The target is an ASCH domain-containing protein from Pontibacter.

Target sequence: MTKAETEIIDHLHFHEKYLELVQQRRKTSTVRLGYVLPNAIQLPLVFGDMPLPEKAQIEKLDFTKSFSDLTEADALTDGFESLETLRADLKVFYPDITAEDRCTIIYFKLLPA

Starting minibinder: QYLVDIIRMIKRLYRRFPRRFRRIAKEVGVSEDEVDELIRVAESDDNEEYLERAGQKLFRIFVRILAAFLQ

The predicted pose of the binder on its target:
């Protein structure tokens, strides 16, 4: 099994295109490559280079899944229409991702400012 | 919920691998006294309120130890 990288994060950073989905509470999780651990129970949010006044409360992590273990339900909470669309998006951000690569799903709730 | 999950994972790791836990803590710069306090807090029934009030430093230490275990 390929050894996964581990990262501790102090903010949640998203591509700008996800801003509306997160603000509408349609995106309530995000899939990251490797083991990714929030360093606080609430993190600042950044979209592109735009920080939000609101923070995210981290609800839970799931780091038990590889890329091939992701499900339709995982795609839906991530704000995608289907697992195929989630996988395609992940390959844009992580072009070398493989079936065996470890993923972390971070579940979060947008807090009011 | 994330706080509770981190505490549960730290408790399980210490119970299962106490010597490895202390070795890893030392490697990431956590003193023996800090480990003793972390475990006391983690095993307390009212740890959630204590950590929410006092405990970003302690939480960061929990996360740092967990990250080292995952490597």
């Amino acid at each position: 099994m390929t050894k996964a990288e581990t990262e501790i994060i102090d903010h949640l950073h998203f591509h700008e295109k996800y801003l509306e989905l997160v603000q509408q509470r349609r995106k309530t999780s995000t899939v990251r490559l490797g083991y990714v651990l929030p360093n606080a129970i609430q993190l600042p949010l950044v979209f592109g280079d735009m920080p939000l006044p609101e923070k995210a409360q981290i609800e839970k992590l799931d780091f038990t899944k590889s890329f091939s273990d992701l499900t339709e339900a995982d795609a839906l909470t991530d704000g995608f229409e289907s697992l195929e669309t989630l996988r395609a998006d992940l390959k844009v951000f992580y072009p070398d991702i493989t079936a065996e690569d470890r993923c972390t799903i971070i579940y979060f709730k947008l807090l009011p400012a | 919920q994330y706080l509770v999950d981190i505490i549960r994972m730290i408790k399980r790791l210490y119970r299962r691998f106490p010597r490895r836990f202390r070795r890893i803590a030392k490697e990431v710069g956590v003193s023996e006294d800090e480990v003793d306090e972390l475990i006391r807090v983690a095993e307390s029934d009212d740890n959630e309120e204590y950590l929410e009030r006092a405990g970003q430093k302690l939480f960061r230490i929990f996360v740092r130890i967990l990250a080292a275990f995952l490597q």

All structures and effects here come from computer prediction, and none has been confirmed by experiment.

## Candidate 1

Problem: The binder's Val63, in helix 5, rests against the target's Ile8 and Leu37. Judge V63T: does predicted binding drop?

Solution: Yes, sharply. Thr63 touches the same residues, and the binder's Gln56 gains a hydrogen bond to the backbone of target Asn39. Threonine has valine's shape, so the likely cost is placing a hydroxyl against hydrophobic side chains.

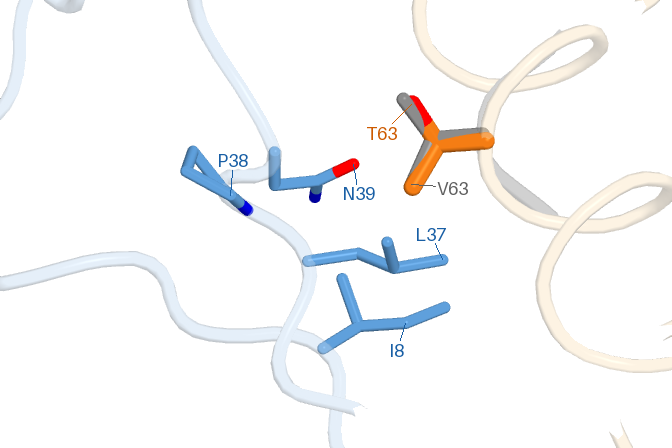
V63T near target Ile8 and Leu37, with the old side chain gray, the new one orange and target residues blue. In every panel, a dashed line is a polar contact in that particular model; a bond that most other predictions lack is treated as absent in the text.

## Candidate 2

Problem: The binder's Tyr2, in helix 1, lies against the target's Pro38, Ile58 and Leu61. It hydrogen-bonds to the Pro38 backbone, and its own backbone pairs with that of target Glu59. Would Y2F be a gain or a loss for predicted binding?

Solution: A large loss. Phe2 contacts target residues Ile58 through Leu61, but both hydrogen bonds disappear. The missing hydroxyl probably holds the ring in place.

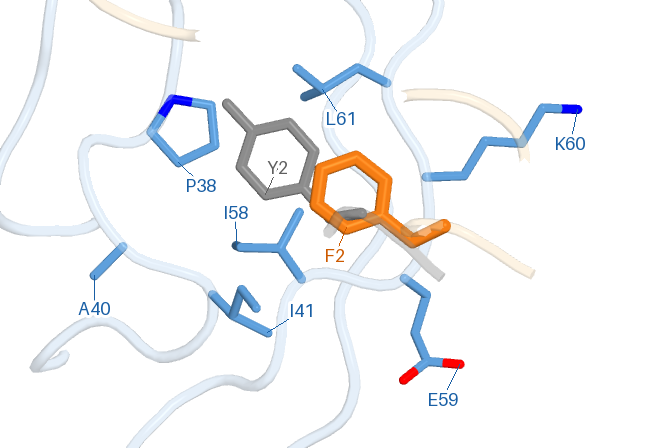
Y2F beside target Pro38, Ile58, Glu59 and Leu61.

## Candidate 3

Problem: Gln1, at the binder's tip, only grazes the target's Glu59. Gain, loss or no change from Q1I?

Solution: A predicted loss. Ile1 makes the same glancing contact, so the contacts leave this result unexplained.

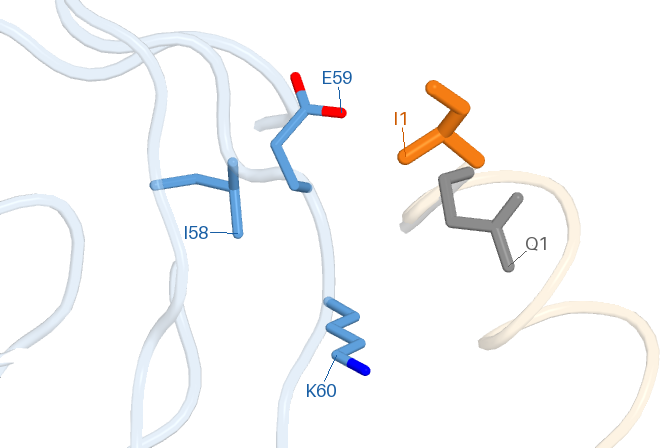
Q1I near target Glu59.

## Candidate 4

Problem: The binder's Asp5, in helix 1, brushes the target's Glu59 and Lys60. Could D5Q give a tighter modelled hold?

Solution: Yes, a tighter one. Gln5 settles against target Leu61 and hydrogen-bonds to its backbone. Glutamine is longer and, unlike aspartate, can donate a hydrogen bond, which may explain the gain. This candidate becomes the parent, the design that receives further replacements.

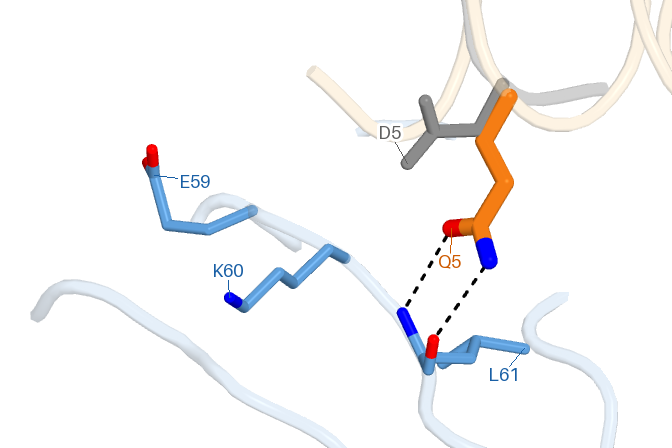
D5Q beside target Glu59, Lys60 and Leu61.

## Candidate 5

Problem: The binder's Val63, Leu66 and Leu70 all meet the target's Leu37, with Val63 also touching Ile8 and Leu70 touching Tyr35. Classify the effect of V63L+L66E+L70R on predicted affinity: enhancing, neutral or detrimental?

Solution: Strongly detrimental. The binder can no longer be placed reliably. Two charges on a hydrophobic face are a plausible cause, though the three replacements cannot be separated.

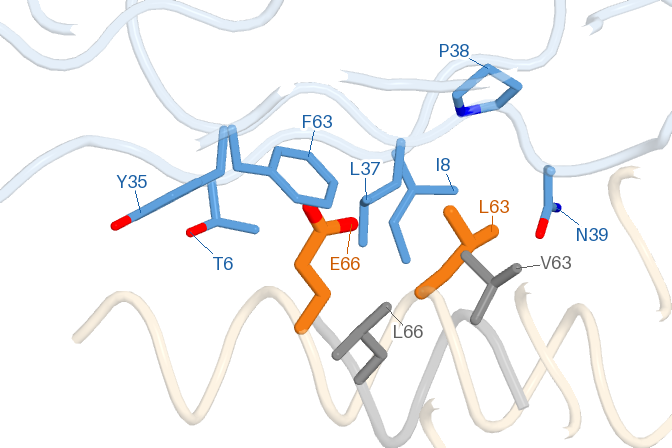
V63L and L66E, laid onto the parent's pose, near target Ile8, Tyr35 and Leu37.

## Candidate 6

Problem: The binder's Val63 touches the target's Ile8 and Leu37, while nearby Ile65 has no lasting target contact. Judge V63I+I65V: does computed binding drop?

Solution: No, it holds about steady. Ile63 keeps both contacts and also reaches target Asn39, while Val65 stays out of the interface. The site appears to have room for one more carbon. The parent is unchanged.

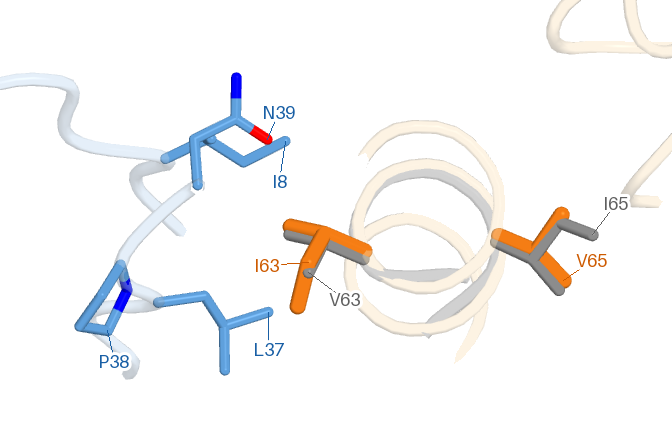
V63I and I65V with target Ile8, Leu37 and Asn39.

## Candidate 7

Problem: The binder's Tyr2 bonds to the target's Pro38 and Glu59, Phe59 covers the target's Asn39, Ala40 and Ile41 loop, and Leu70 meets its Tyr35 and Leu37. Would Y2W+F59W+L70F be a gain or a loss?

Solution: A heavy predicted loss, with no dependable binding arrangement. Three bulkier side chains may crowd the interface, and the tyrosine hydroxyl is gone too.

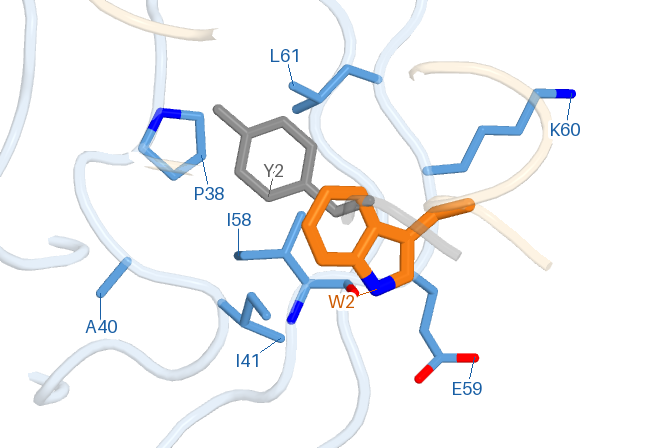
Y2W near target Pro38, Ile58 and Leu61.

## Candidate 8

Problem: Neither Phe17 nor Ala54, both in binder loops, touches the target consistently. Gain, loss or no change from F17G+A54V?

Solution: A predicted gain, and both replacements enter the parent. Gly17 and Val54 make no steady target contact either. An effect on the binder's own fold is possible, but the contacts offer no explanation.

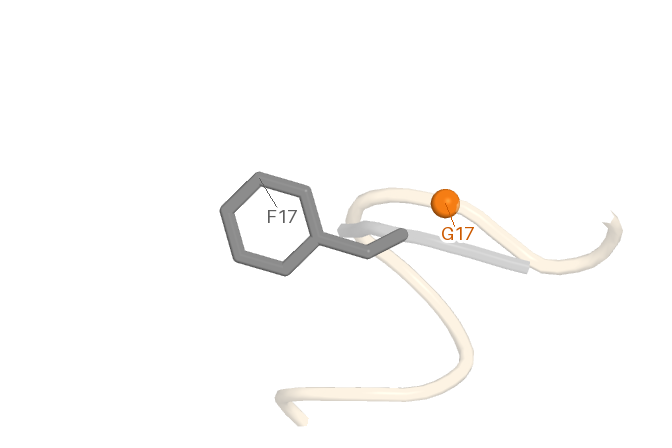
F17G, with no target residue close enough to be drawn.

## Candidate 9

Problem: The binder's Arg60 leans on the target's Asn39, Tyr2 lies among its Pro38, Ile58 and Leu61, and Leu70 covers its Tyr35 and Leu37. Could Y2M+R60Y+L70A tighten the predicted hold?

Solution: No, the hold is far looser, and the binder's position becomes uncertain. Methionine lacks tyrosine's ring and hydroxyl, and alanine covers little surface, so both helices may lose their grip. The part played by Tyr60 is unknown.

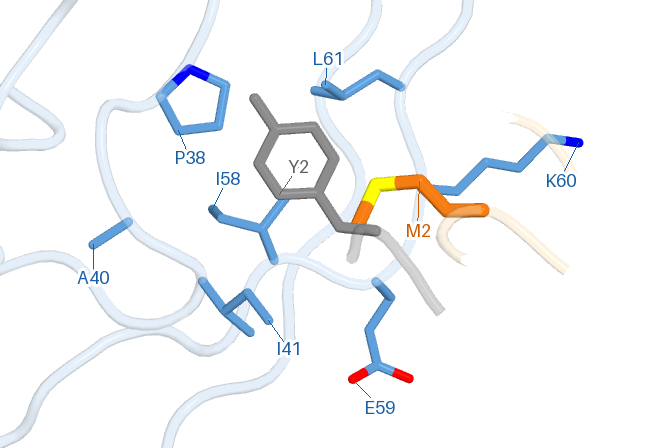
Y2M near target Pro38, Ile58 and Leu61.

## Candidate 10

Problem: The binder's Tyr2 bonds to the target's Pro38 and Glu59, Leu3 touches the target's Ile41, and Val41, in helix 3, makes no regular contact. Is Y2L+L3E+V41I enhancing, neutral or detrimental for modelled affinity?

Solution: Detrimental. Leu2 retains target Ile58, Leu61 and the backbone pairing with Glu59, but loses Pro38. Glu3 brings a charge against target Ile41, while the binder's new Ile41 stays clear. Either interface change could be responsible.

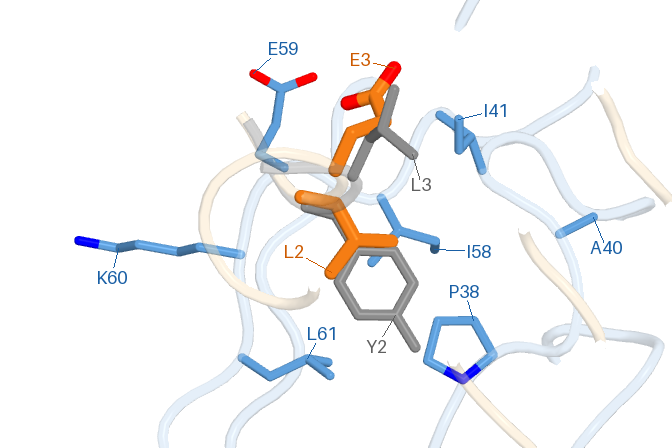
Y2L and L3E near target Pro38, Ile41 and Leu61.

## Candidate 11

Problem: The binder's Tyr2 reaches from the target's Glu59 to Pro38, and Leu70 spans the target's Tyr35 and Leu37. Judge Y2T+L70I: does predicted binding drop?

Solution: Yes, steeply. Thr2 hydrogen-bonds to the target backbone at Ile58, Glu59 and Lys60 but misses Pro38, and Ile70 keeps only Tyr35. Elsewhere, the binder's Leu3 leaves target Ile41, Gln56 meets it, and Phe59 picks up Pro38. The new bonds apparently cannot make up for the lost contacts.

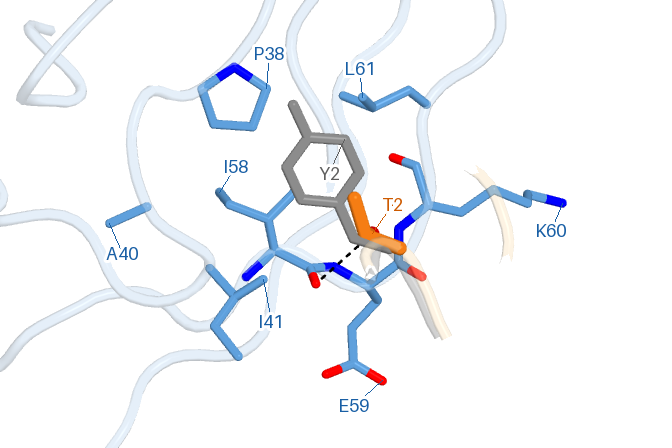
Y2T beside target Pro38, Ile58, Glu59 and Lys60.

## Candidate 12

Problem: The binder's Met9, in helix 1, rests on the target's Phe63, Tyr2 on its Pro38, Ile58 and Leu61, and Leu70 on its Tyr35 and Leu37. Would Y2D+M9L+L70F be a gain or a loss?

Solution: A large computed loss, and no convincing complex emerges. A short, charged aspartate seems ill suited to the largely hydrophobic site of Tyr2, although the other replacements may contribute.

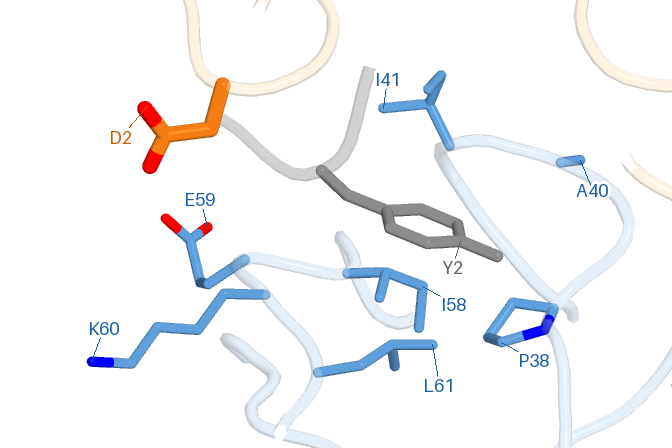
Y2D, laid onto the parent's pose, near target Pro38, Ile58 and Leu61.

## Candidate 13

Problem: The binder's Met9 touches the target's Phe63, Val63 touches its Ile8 and Leu37, and Gln56, in helix 5, has no steady contact in the parent. Gain, loss or no change from M9I+Q56P+V63I?

Solution: A predicted gain, so all three carry forward. Ile9 keeps target Phe63, Ile63 adds Asn39, and Pro56 makes no lasting contact. The binder's Tyr2 now also meets target Ile41, and Gln5 meets Lys60. The binder may sit more snugly, but no single replacement can take the credit, especially as V63I brought no clear gain alongside I65V.

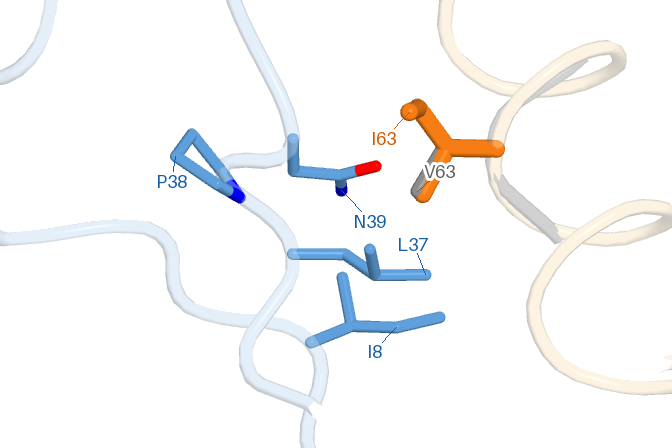
V63I beside target Ile8, Leu37 and Asn39.

## Candidate 14

Problem: The binder's Tyr2 now sits among the target's Pro38, Ile41, Ile58 and Leu61, with both its hydrogen bonds intact. Could Y2R give a tighter predicted hold?

Solution: No, a much looser one. The binder shifts, and Arg2 hydrogen-bonds to target Gln57 instead. The binder's Leu3 and Gln5 lose target Ile41 and Leu61, which its Leu51 and Ile6 take over, and Phe59 meets target Pro38. The charged side chain probably cannot settle where the ring lay.

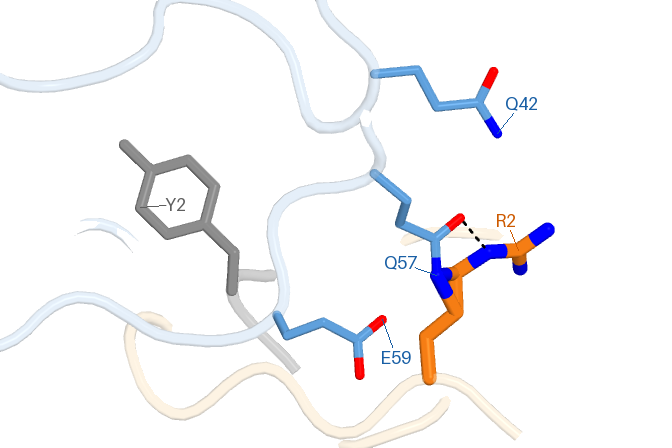
Y2R near target Gln42, Gln57 and Glu59, with the parent laid onto the new pose.

## Candidate 15

Problem: The binder's Leu3 and Phe59 share the target's Ile41, with Phe59 extending over Asn39 and Ala40, while Leu70 meets target Tyr35 and Leu37. Classify L3N+F59W+L70R: enhancing, neutral or detrimental?

Solution: Severely detrimental to predicted affinity, leaving no trustworthy placement. Polar side chains replace two leucines and a ring grows larger, and any of these could upset the packing.

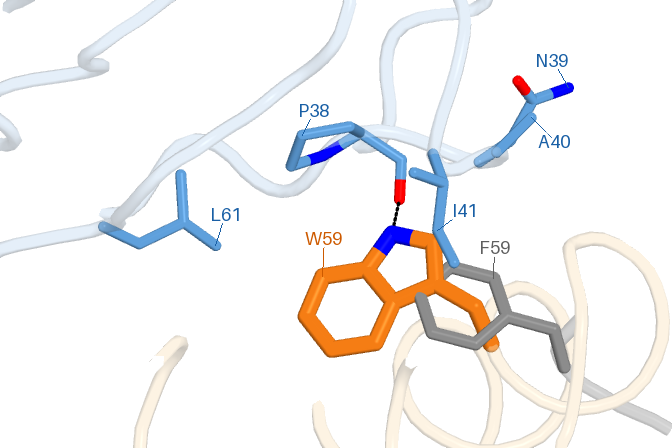
F59W near target Asn39, Ala40 and Ile41.

## Candidate 16

Problem: The binder's Ile63 contacts the target's Ile8, Leu37 and Asn39. Judge I63D: does modelled binding drop?

Solution: Yes, greatly, and the binder finds no well-defined position. Burying a charge against target Ile8 and Leu37 is probably costly, in keeping with the threonine result.

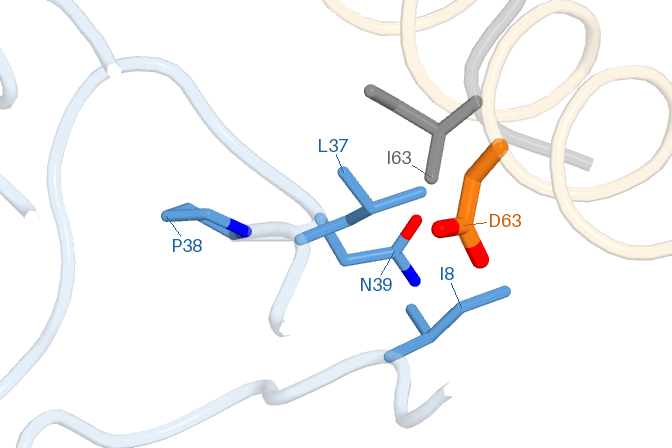
I63D, laid onto the parent's pose, near target Ile8, Leu37 and Asn39.

## What the target favors

The best design is candidate 13, which carries D5Q+M9I+F17G+A54V+Q56P+V63I. Its interface is confidently modelled, and it is predicted to bind far better than the starting minibinder.

Final sequence: QYLVQIIRIIKRLYRRGPRRFRRIAKEVGVSEDEVDELIRVAESDDNEEYLERVGPKLFRIFIRILAAFLQ

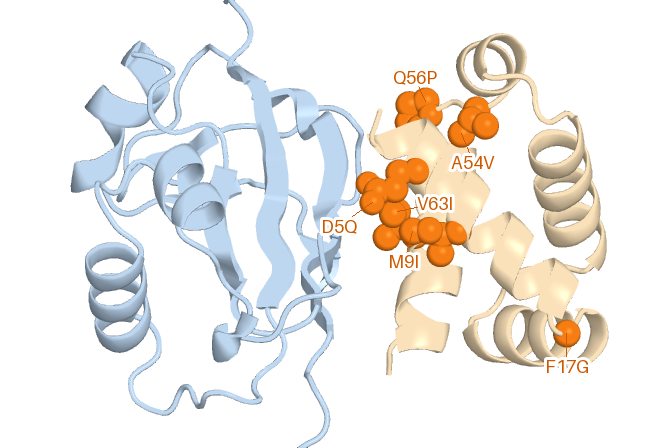
The final complex, with the target pale blue, the binder pale orange and side chains that differ from the start as orange spheres.

On helix 1, the predictions favor tyrosine at position 2, with its ring among the target's Pro38, Ile41, Ile58 and Leu61 and hydrogen bonds to the Pro38 and Glu59 backbones. Every candidate that replaces it does worse, even with phenylalanine. They also favor glutamine at position 5, bonding to the backbone of target Leu61. Hydrophobic residues at 3 and 9 cover target Ile41 and Phe63.

On helix 5, the predictions favor valine or isoleucine at position 63, against target Ile8 and Leu37. Around it, the binder's Phe59 and Arg60 meet the target's Asn39 loop, Leu66 and Leu70 cover Leu37, and Ala67 touches Ile8. Ala67 is untested and the other four change only in combinations, so their individual needs are less certain.

The predictions argue against losing the Tyr2 hydroxyl, putting polar or charged groups on the hydrophobic face of helix 5, and enlarging several contact residues at once.